Substitutions in an antibody against a DUF3870 protein

Our target is a DUF3870 domain-containing protein from Bacillota: MEPFEIFISGYAKLPMGTTAEELYKVIAVGILVDKNTGEILDADCTLVTSVAKNLVNKLLVGKNILRFEEIEKAINERYFGTVKKSLISSIKKCHDKLKIILEEGPVEV

We start from this antibody Fv, with each chain numbered sequentially: VH: QVQLQQWGAGLLKPSETLSLTCAVYGGSISNYYLSWIRQPPGKGLEWIGEINHSGFTSYNPSLKSRVTMSVDTSKNQFSLKVSSVTAADTAVYFCARSDQANHSMDVWGKGTTVTVSS VL: QSVLTQPPSASGTPGQRVSISCSGSSSKRRYAGVWWYQQLPGTAPKLLIFTYRKRPSGVPDRFSGSKSGTSASLAISGLRSEDEADYYCAAFDYFTFEVVFGTGTKVTVL

This is the structural model for those sequences.
Amino acid sequence: MEPFEIFISGYAKLPMGTTAEELYKVIAVGILVDKNTGEILDADCTLVTSVAKNLVNKLLVGKNILRFEEIEKAINERYFGTVKKSLISSIKKCHDKLKIILEEGPVEV
Amino acid sequence: QVQLQQWGAGLLKPSETLSLTCAVYGGSISNYYLSWIRQPPGKGLEWIGEINHSGFTSYNPSLKSRVTMSVDTSKNQFSLKVSSVTAADTAVYFCARSDQANHSMDVWGKGTTVTVSS
Amino acid sequence: QSVLTQPPSASGTPGQRVSISCSGSSSKRRYAGVWWYQQLPGTAPKLLIFTYRKRPSGVPDRFSGSKSGTSASLAISGLRSEDEADYYCAAFDYFTFEVVFGTGTKVTVL
């Protein structure tokens, strides 16, 4: 693992009454990113089925988290499962987190 | 191997519109931006803007009011227009393919010399 | 108005090491990635270093890149006459979605 590879996660509340909401109350997206460029190296999420998790991985890996609008478009075009808005919101939080990390520089202790 | 071929008119009068085309051969465009860069004689590189196959664009703010980019995905062709040219627009114009994930411009066209007469 | 500042020139004799700096004018870190391009006279630029320090296939290992804070550096070790060229750094401003090129450095081999 290179020193510039960092883990970022984001989560969002799930709509009431979904199967995932009954188990977790939130959806989470985790990404491994190159903090110097924003390149997504790996991705996972707390969706219920492995097929859905694998699709999200395929749609994110090789993209740039800083170009969020392009990721949002890809999800909208290819993901037709439940909780799509919560999924996109979770990814948006990953995007926002990296922008903060890059803008502030070293984190103060 | 991916290659970029570019063409367009090289001699313009002031106030005319510069129009250049760049075609992508031998590779995918779906994970890339096509960028336009110019270099005035004896000067450095100036990024003009970029466009991808879905039509997302970003422009250099100092040029944005005069620049239009477009894509013809059926031909893998990308166009640059710069309106209301002056002598300051005299430059070599390059197209380059930019990786959407890491922003590197790994393939460049050979350049088109554009001269705006006085 | 982002500007990446490079020294206008650098020189060395064959076999020496030459370093070129690239620094931003802003104290905030808003750039993603740093790239280096080599431009031989009369040619298009060629990608030399991407993502601060990675080399594309076919670029000799005597070219190396590094980063410290808002500054990046290109080093050429074992300088050769064919290294005489203009060198540009570049970065991506993720707030404005702009690519910014450095001011350029002419490397002369004495």
């Amino acid at each position: 693992m290179e020193p510039f590879e960092i883990f970022i996660s984001g989560y969002a509340k799930l709509p009431m009454g979904t199967t995932a909401e009954e188990l977790y109350k939130v959806i989470a997206v985790g990404i491994l990113v190159d903090k110097n460029t924003g390149e997504i190296l790996d991705a996972d999420c707390t969706l219920v089925t492995s097929v859905a998790k694998n699709l999200v991985n395929k749609l994110l890996v090789g993209k740039n988290i800083l170009r969020f609008e392009e990721i949002e478009k890809a999800i909208n075009e290819r993901y037709f499962g439940t909780v799509k808005k919560s999924l996109i919101s979770s990814i948006k939080k990953c995007h926002d987190k990296l922008k903060i990390i890059l803008e502030e520089g070293p984190v103060e202790v | 191997q991916v290659q970029l071929q570019q063409w367009g008119a090289g001699l313009l009068k002031p106030s005319e519109t510069l129009s250049l085309t760049c075609a992508v051969y031998g590779g995918s465009i779906s994970n890339y931006y096509l960028s336009w860069i110019r270099q005035p004689p004896g000067k450095g590189l100036e990024w003009i803007g970029e466009i991808n196959h879905s039509g997302f664009t970003s422009y250099n703010p100092s040029l944005k009011s005069r620049v239009t980019m477009s894509v013809d995905t059926s031909k893998n062709q990308f166009s640059l227009k710069v309106s209301s040219v002056t002598a300051a627009d005299t430059a070599v114009y390059f197209c380059a393919r930019s990786d959407q994930a890491n922003h590197s411009m790994d393939v460049w066209g050979k350049g088109t010399t554009v001269t705006v007469s006085s | 108005q982002s500007v990446l500042t490079q020294p206008p020139s650098a020189s060395g004799t064959p076999g020496q090491r030459v370093s070129i700096s690239c620094s931003g004018s802003s104290s905030k870190r808003r750039y993603a990635g740093v790239w280096w391009y080599q431009q031989l006279p009369g040619t298009a630029p060629k990608l030399l270093i991407f993502t601060y320090r990675k080399r594309p296939s076919g670029v000799p290992d005597r070219f190396s890149g590094s980063k410290s804070g808002t500054s990046a550096s290109l080093a050429i070790s074992g300088l050769r006459s064919e290294d005489e060229a203009d060198y540009y750094c570049a970065a991506f401003d993720y707030f404005t979605f702009e690519v910014v090129f450095g001011t350029g450095t002419k490397v002369t081999v004495l």

Every structure and binding effect here is computed rather than measured.

We begin by changing heavy asparagine 52 to aspartate, in CDR-H2, where the asparagine just grazes target Glu70. Computed binding goes down sharply, and the starting antibody remains our working design. No reliable pose emerges, but a negative charge beside a glutamate plausibly causes repulsion.

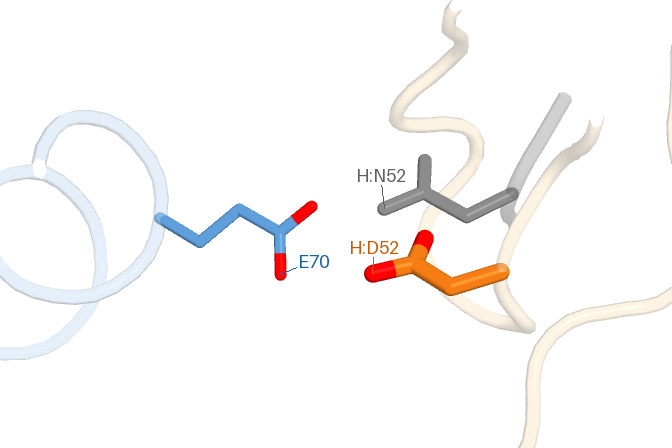
Heavy Asn52 to aspartate near target Glu70, with the old side chain gray, the new one orange and target residues blue. These views use one predicted model apiece and draw its polar contacts as dashes; some don't hold up in repeat predictions, and the text doesn't count them.

Round two takes light aspartate 93 to histidine, at a CDR-L3 position with no lasting target contact. The modelled interaction gets much stronger, and this becomes the working design. The histidine makes no lasting contact either. Elsewhere, heavy Gln100 gains a hydrogen bond to the target's Gly62 backbone, light Trp35 meets target Thr37, and light Lys67 forms a salt bridge with target Glu108, while light Ala32, Gly33 and Phe92 lose contacts. The benefit may be indirect, through loops settling differently.

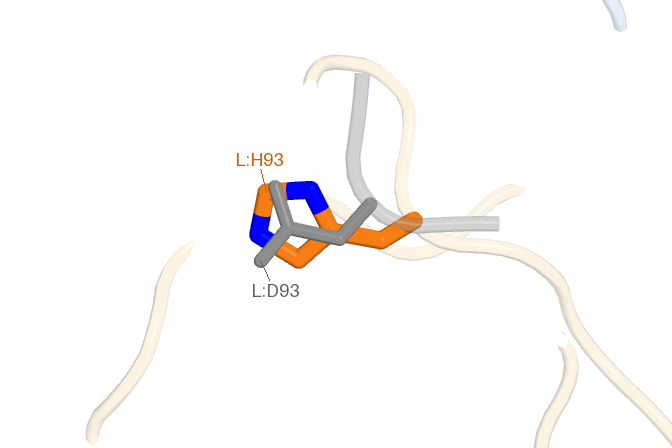
Light Asp93 to histidine, with no target residue close enough to draw.

Next comes heavy tyrosine 33 to glutamate. This CDR-H1 tyrosine lies against target Arg67 and Glu70 and hydrogen-bonds to both. The predicted effect is strongly negative. Without a dependable pose, we can only infer that losing the ring and bringing an acid near that glutamate are costly.

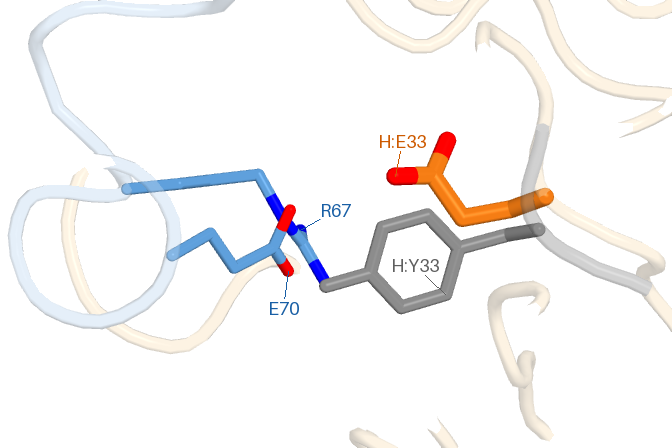
Heavy Tyr33 to glutamate, with target Arg67 and Glu70.

In CDR-L2, we change light threonine 51 to isoleucine. The threonine rests against target Thr37. This variant comes out behind in the prediction. Isoleucine still touches that target residue, but light Phe92 no longer does, so a larger, greasier side chain may fit this polar loop less well.

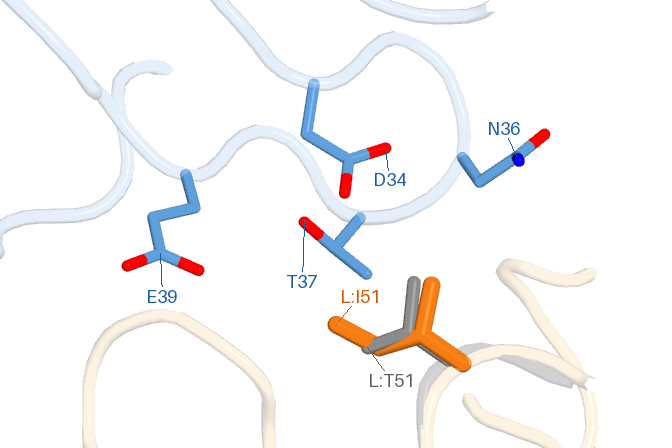
Light Thr51 to isoleucine, with target Asp34, Asn36, Thr37 and Glu39.

Now consider heavy phenylalanine 56 to leucine, in CDR-H2. The ring lies across Glu69, Glu70 and Lys73 on a target helix. Computed binding goes down. Leucine reaches only Glu70, and heavy Gln100 and His103 lose hydrogen bonds. Even charged side chains have nonpolar stems, which a broad ring probably covers better.

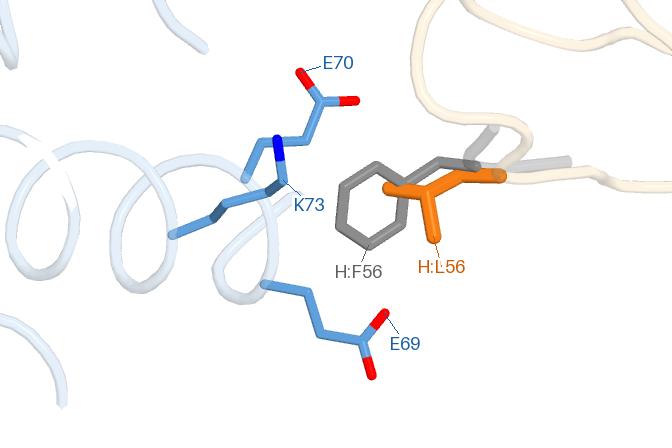
Heavy Phe56 to leucine, with target Glu69, Glu70 and Lys73.

Round six changes heavy histidine 103 to phenylalanine, in CDR-H3, where the histidine hydrogen-bonds to target Arg67. The predicted effect is positive, and we carry the substitution forward. Phenylalanine now lies against that arginine. An aromatic face can attract arginine's flat, positively charged end, which may be worth more here than the hydrogen bond.

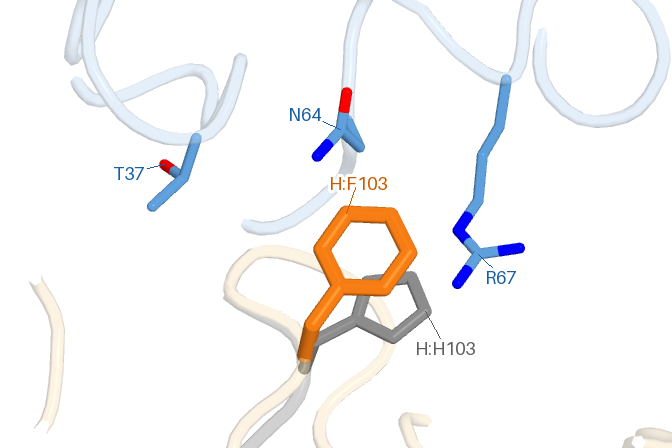
Heavy His103 to phenylalanine, with target Thr37, Asn64 and Arg67.

Back at the contact with target Thr37, we try light threonine 51 to asparagine. Computed binding is essentially unchanged, so threonine stays. Asparagine hydrogen-bonds to target Asp34 instead, apparently an even trade between small polar residues.

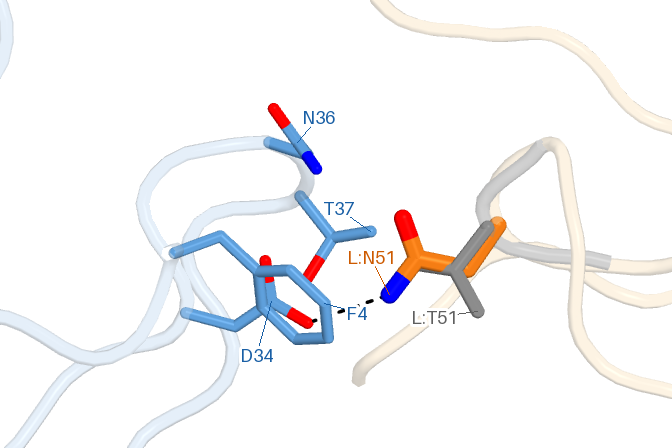
Light Thr51 to asparagine, with target Phe4, Asp34, Asn36 and Thr37.

What about heavy phenylalanine 56 to proline, at the contact with target Glu69, Glu70 and Lys73? The modelled interaction gets much weaker. Proline has no stable hold on the target, and heavy Tyr33 and Gln100 lose hydrogen bonds to target Arg67. Beyond removing the ring, proline may distort the loop.

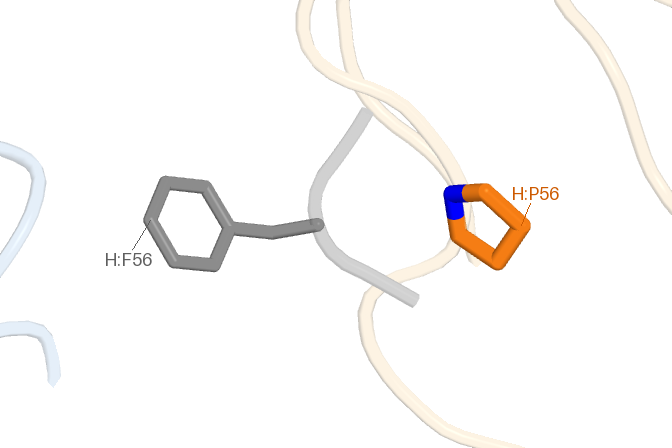
Heavy Phe56 to proline, with the old binder laid onto the new pose and no target residue close enough to draw.

Round nine takes heavy alanine 101 to glycine. This CDR-H3 alanine touches target Glu39, and its backbone hydrogen-bonds to target Asn64. The prediction comes out about level, and we keep alanine. Glycine retains that bond and adds a backbone bond to target Gly62, but heavy Gln100 loses its own bond there, and heavy Asp99 approaches the like-charged target Glu39. Gains and losses seem to cancel.

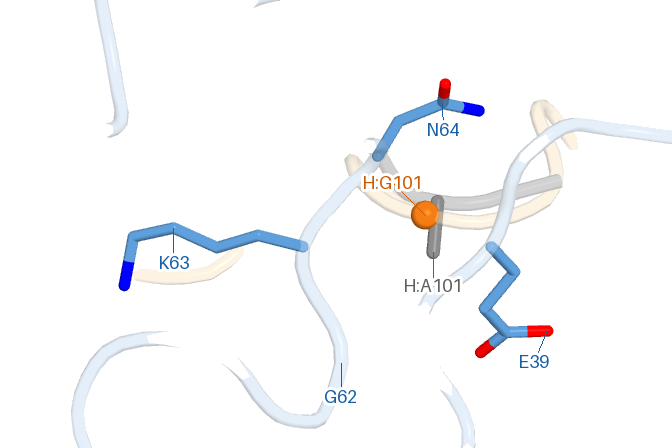
Heavy Ala101 to glycine, with target Glu39, Gly62, Lys63 and Asn64.

We turn to heavy tyrosine 33 to asparagine, replacing the residue that covers and hydrogen-bonds to target Arg67 and Glu70. Computed binding drops steeply. Asparagine only brushes the arginine. Since this replacement is neutral, the tyrosine's reach and ring probably matter in their own right.

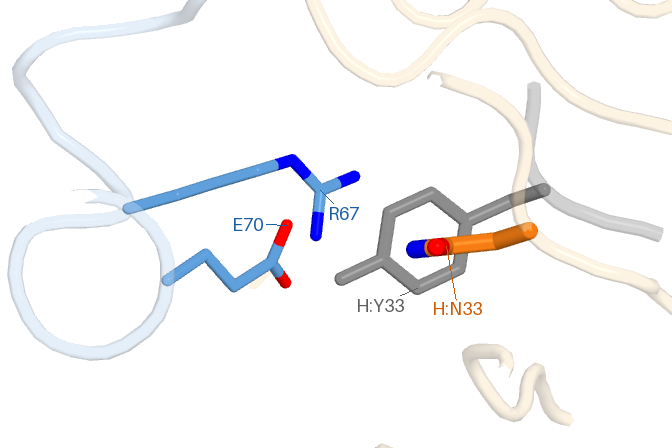
Heavy Tyr33 to asparagine, with target Arg67 and Glu70.

Next is heavy phenylalanine 56 to glycine, again opposite target Glu69, Glu70 and Lys73. It comes out far behind in the prediction. Glycine makes no lasting contact, and a new hydrogen bond from heavy Ser54 to target Lys73 apparently cannot replace the ring.

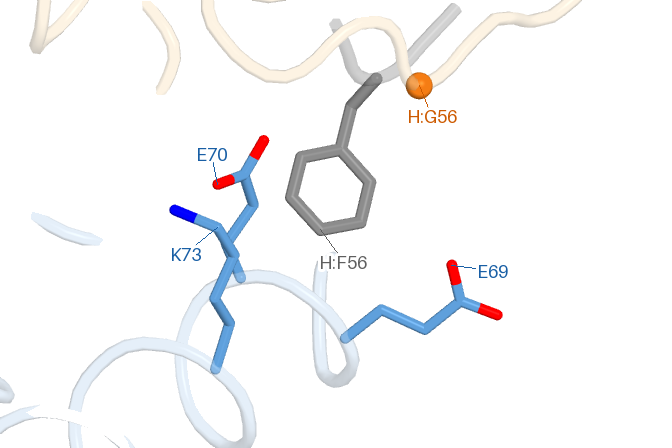
Heavy Phe56 to glycine, with target Glu69, Glu70 and Lys73.

Round twelve changes light threonine 51 to tyrosine, where the threonine meets target Thr37. The predicted effect is large and negative. Yet tyrosine touches target Asn36 and Thr37 and hydrogen-bonds to the former, although heavy Asn102 loses its contact with the latter. These contacts do not explain so large a drop; the site may simply accommodate bulk poorly.

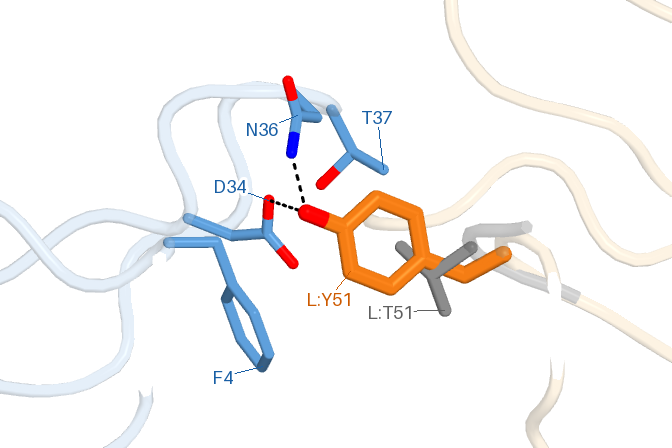
Light Thr51 to tyrosine, with target Phe4, Asp34, Asn36 and Thr37.

In CDR-L1, we take light serine 26 to glycine, at a position with no persistent target contact. The modelled interaction holds about steady, and serine stays. Glycine makes no lasting contact either, which probably explains the indifference.

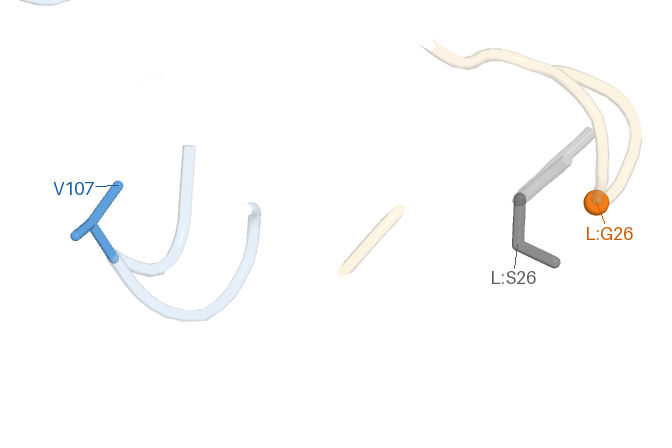
Light Ser26 to glycine, with target Val107.

Now we try heavy phenylalanine 56 to histidine, offering target Glu69, Glu70 and Lys73 a different ring. Computed binding goes down. Histidine only skims Glu70, and while heavy Ser54 gains a hydrogen bond, heavy Tyr33 and Gln100 lose bonds. A smaller, more polar ring seems to cover this helix poorly.

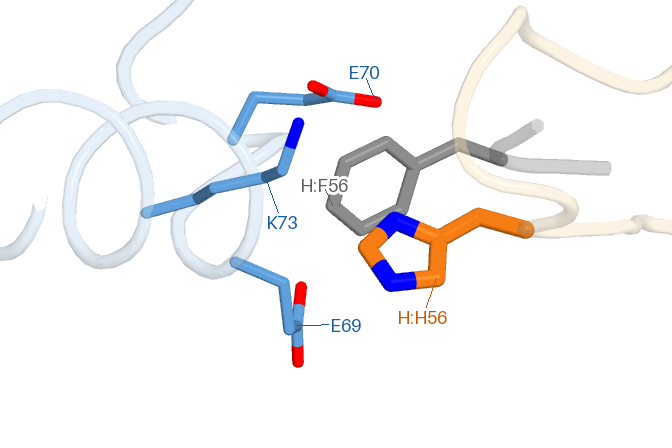
Heavy Phe56 to histidine, with target Glu69, Glu70 and Lys73.

Round fifteen changes light alanine 32 to leucine, in CDR-L1, where alanine scarcely reaches target Asn36 and Val109. The variant comes out ahead in the prediction and becomes the working design. Leucine nestles against target Asn36 and Leu102. Nearby, light Lys28 engages the target's Glu108 backbone and Val109, and light Arg30 meets target Glu103. The longer side chain probably fills a gap and helps seat the loop.

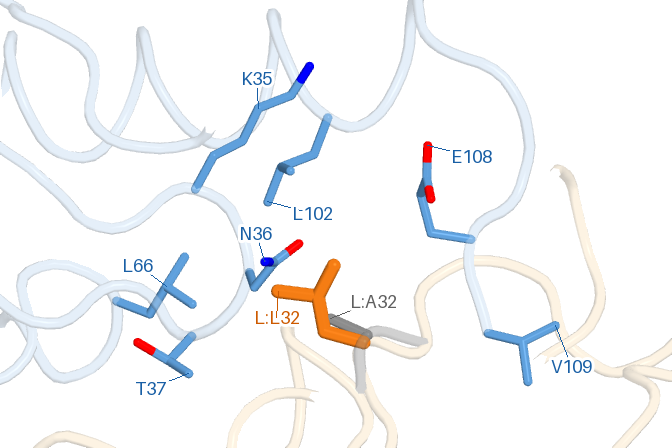
Light Ala32 to leucine, with target residues including Asn36, Leu102, Glu108 and Val109.

On this background we revisit heavy alanine 101 to glycine, with the alanine still contacting target Glu39 and Asn64. The predicted effect is neutral, so alanine remains. The earlier exchange of bonds at target Gly62 recurs, along with the close like charges. Light Lys28 also loses its new contacts, suggesting that they are not essential.

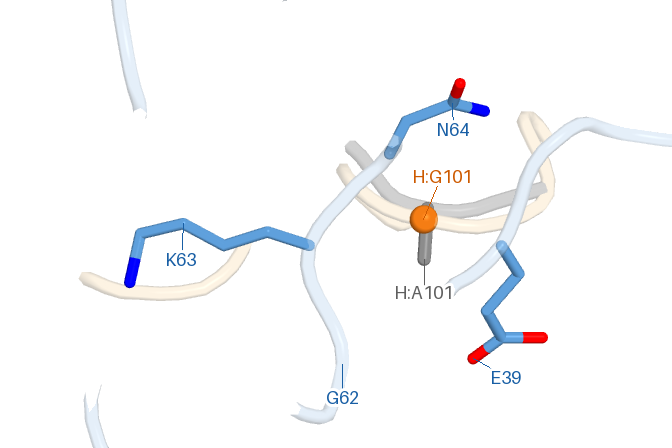
Heavy Ala101 to glycine, again with target Glu39, Gly62, Lys63 and Asn64.

Then comes light glycine 33 to alanine, at a CDR-L1 position in faint contact with target Asn36 and Val109. The modelled interaction gets weaker. Alanine makes a backbone hydrogen bond with target Asn36, but light Lys28 and Arg30 lose contacts. Perhaps the added methyl group shifts the loop.

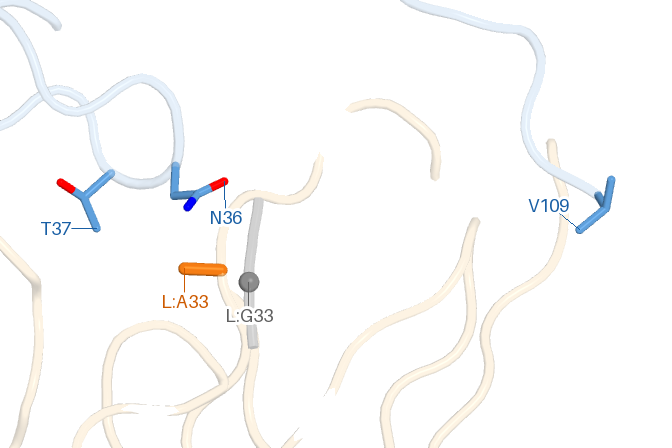
Light Gly33 to alanine, with target Asn36, Thr37 and Val109.

Round eighteen takes light phenylalanine 92 to tyrosine, in CDR-L3, where the ring sits against target Thr37 and Leu66. Computed binding goes down. Tyrosine holds neither contact, and light Lys67 loses its hydrogen bond to target Asn36, despite gains elsewhere. The added hydroxyl may be hard to accommodate here.

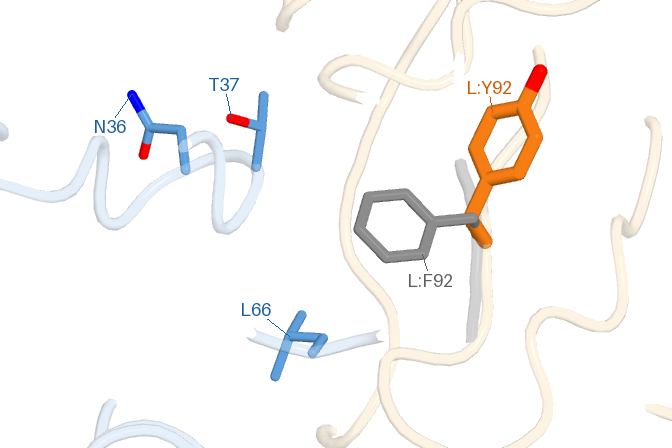
Light Phe92 to tyrosine, with target Asn36, Thr37 and Leu66.

Our best design therefore carries light aspartate 93 to histidine, heavy histidine 103 to phenylalanine and light alanine 32 to leucine. It comes out far ahead of the start in the prediction, with a confidently modelled interface.

Here is its sequence: VH: QVQLQQWGAGLLKPSETLSLTCAVYGGSISNYYLSWIRQPPGKGLEWIGEINHSGFTSYNPSLKSRVTMSVDTSKNQFSLKVSSVTAADTAVYFCARSDQANFSMDVWGKGTTVTVSS VL: QSVLTQPPSASGTPGQRVSISCSGSSSKRRYLGVWWYQQLPGTAPKLLIFTYRKRPSGVPDRFSGSKSGTSASLAISGLRSEDEADYYCAAFHYFTFEVVFGTGTKVTVL

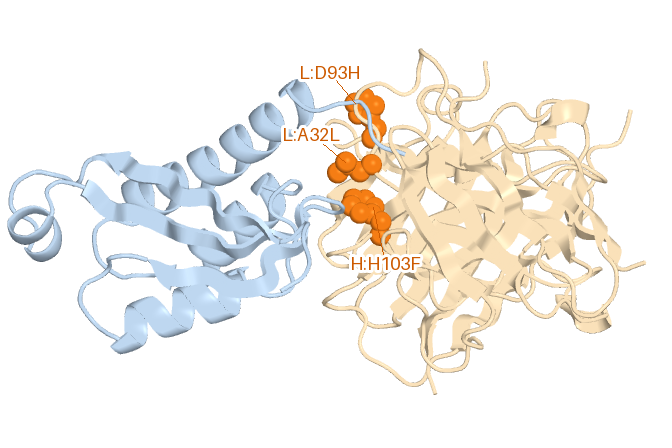
The whole final complex, with the target pale blue, the binder pale orange and the substituted side chains as orange spheres.

So what does this target want? The predictions favor aromatic rings around target Arg67, with tyrosine at heavy 33 and phenylalanine at heavy 103. Heavy Glu50 adds a salt bridge to that arginine and light Phe97 another ring, though neither is varied here. They also favor phenylalanine at heavy 56 against the target helix, phenylalanine at light 92 against target Thr37 and Leu66, and leucine at light 32 reaching target Leu102.

Around that core, the predictions prefer a small polar residue at light 51, glycine at light 33 and histidine over aspartate at light 93. They argue against acids near target Glu70, bulk at light 51, and giving up the large rings at heavy 33 and 56, even when a new hydrogen bond appears in exchange.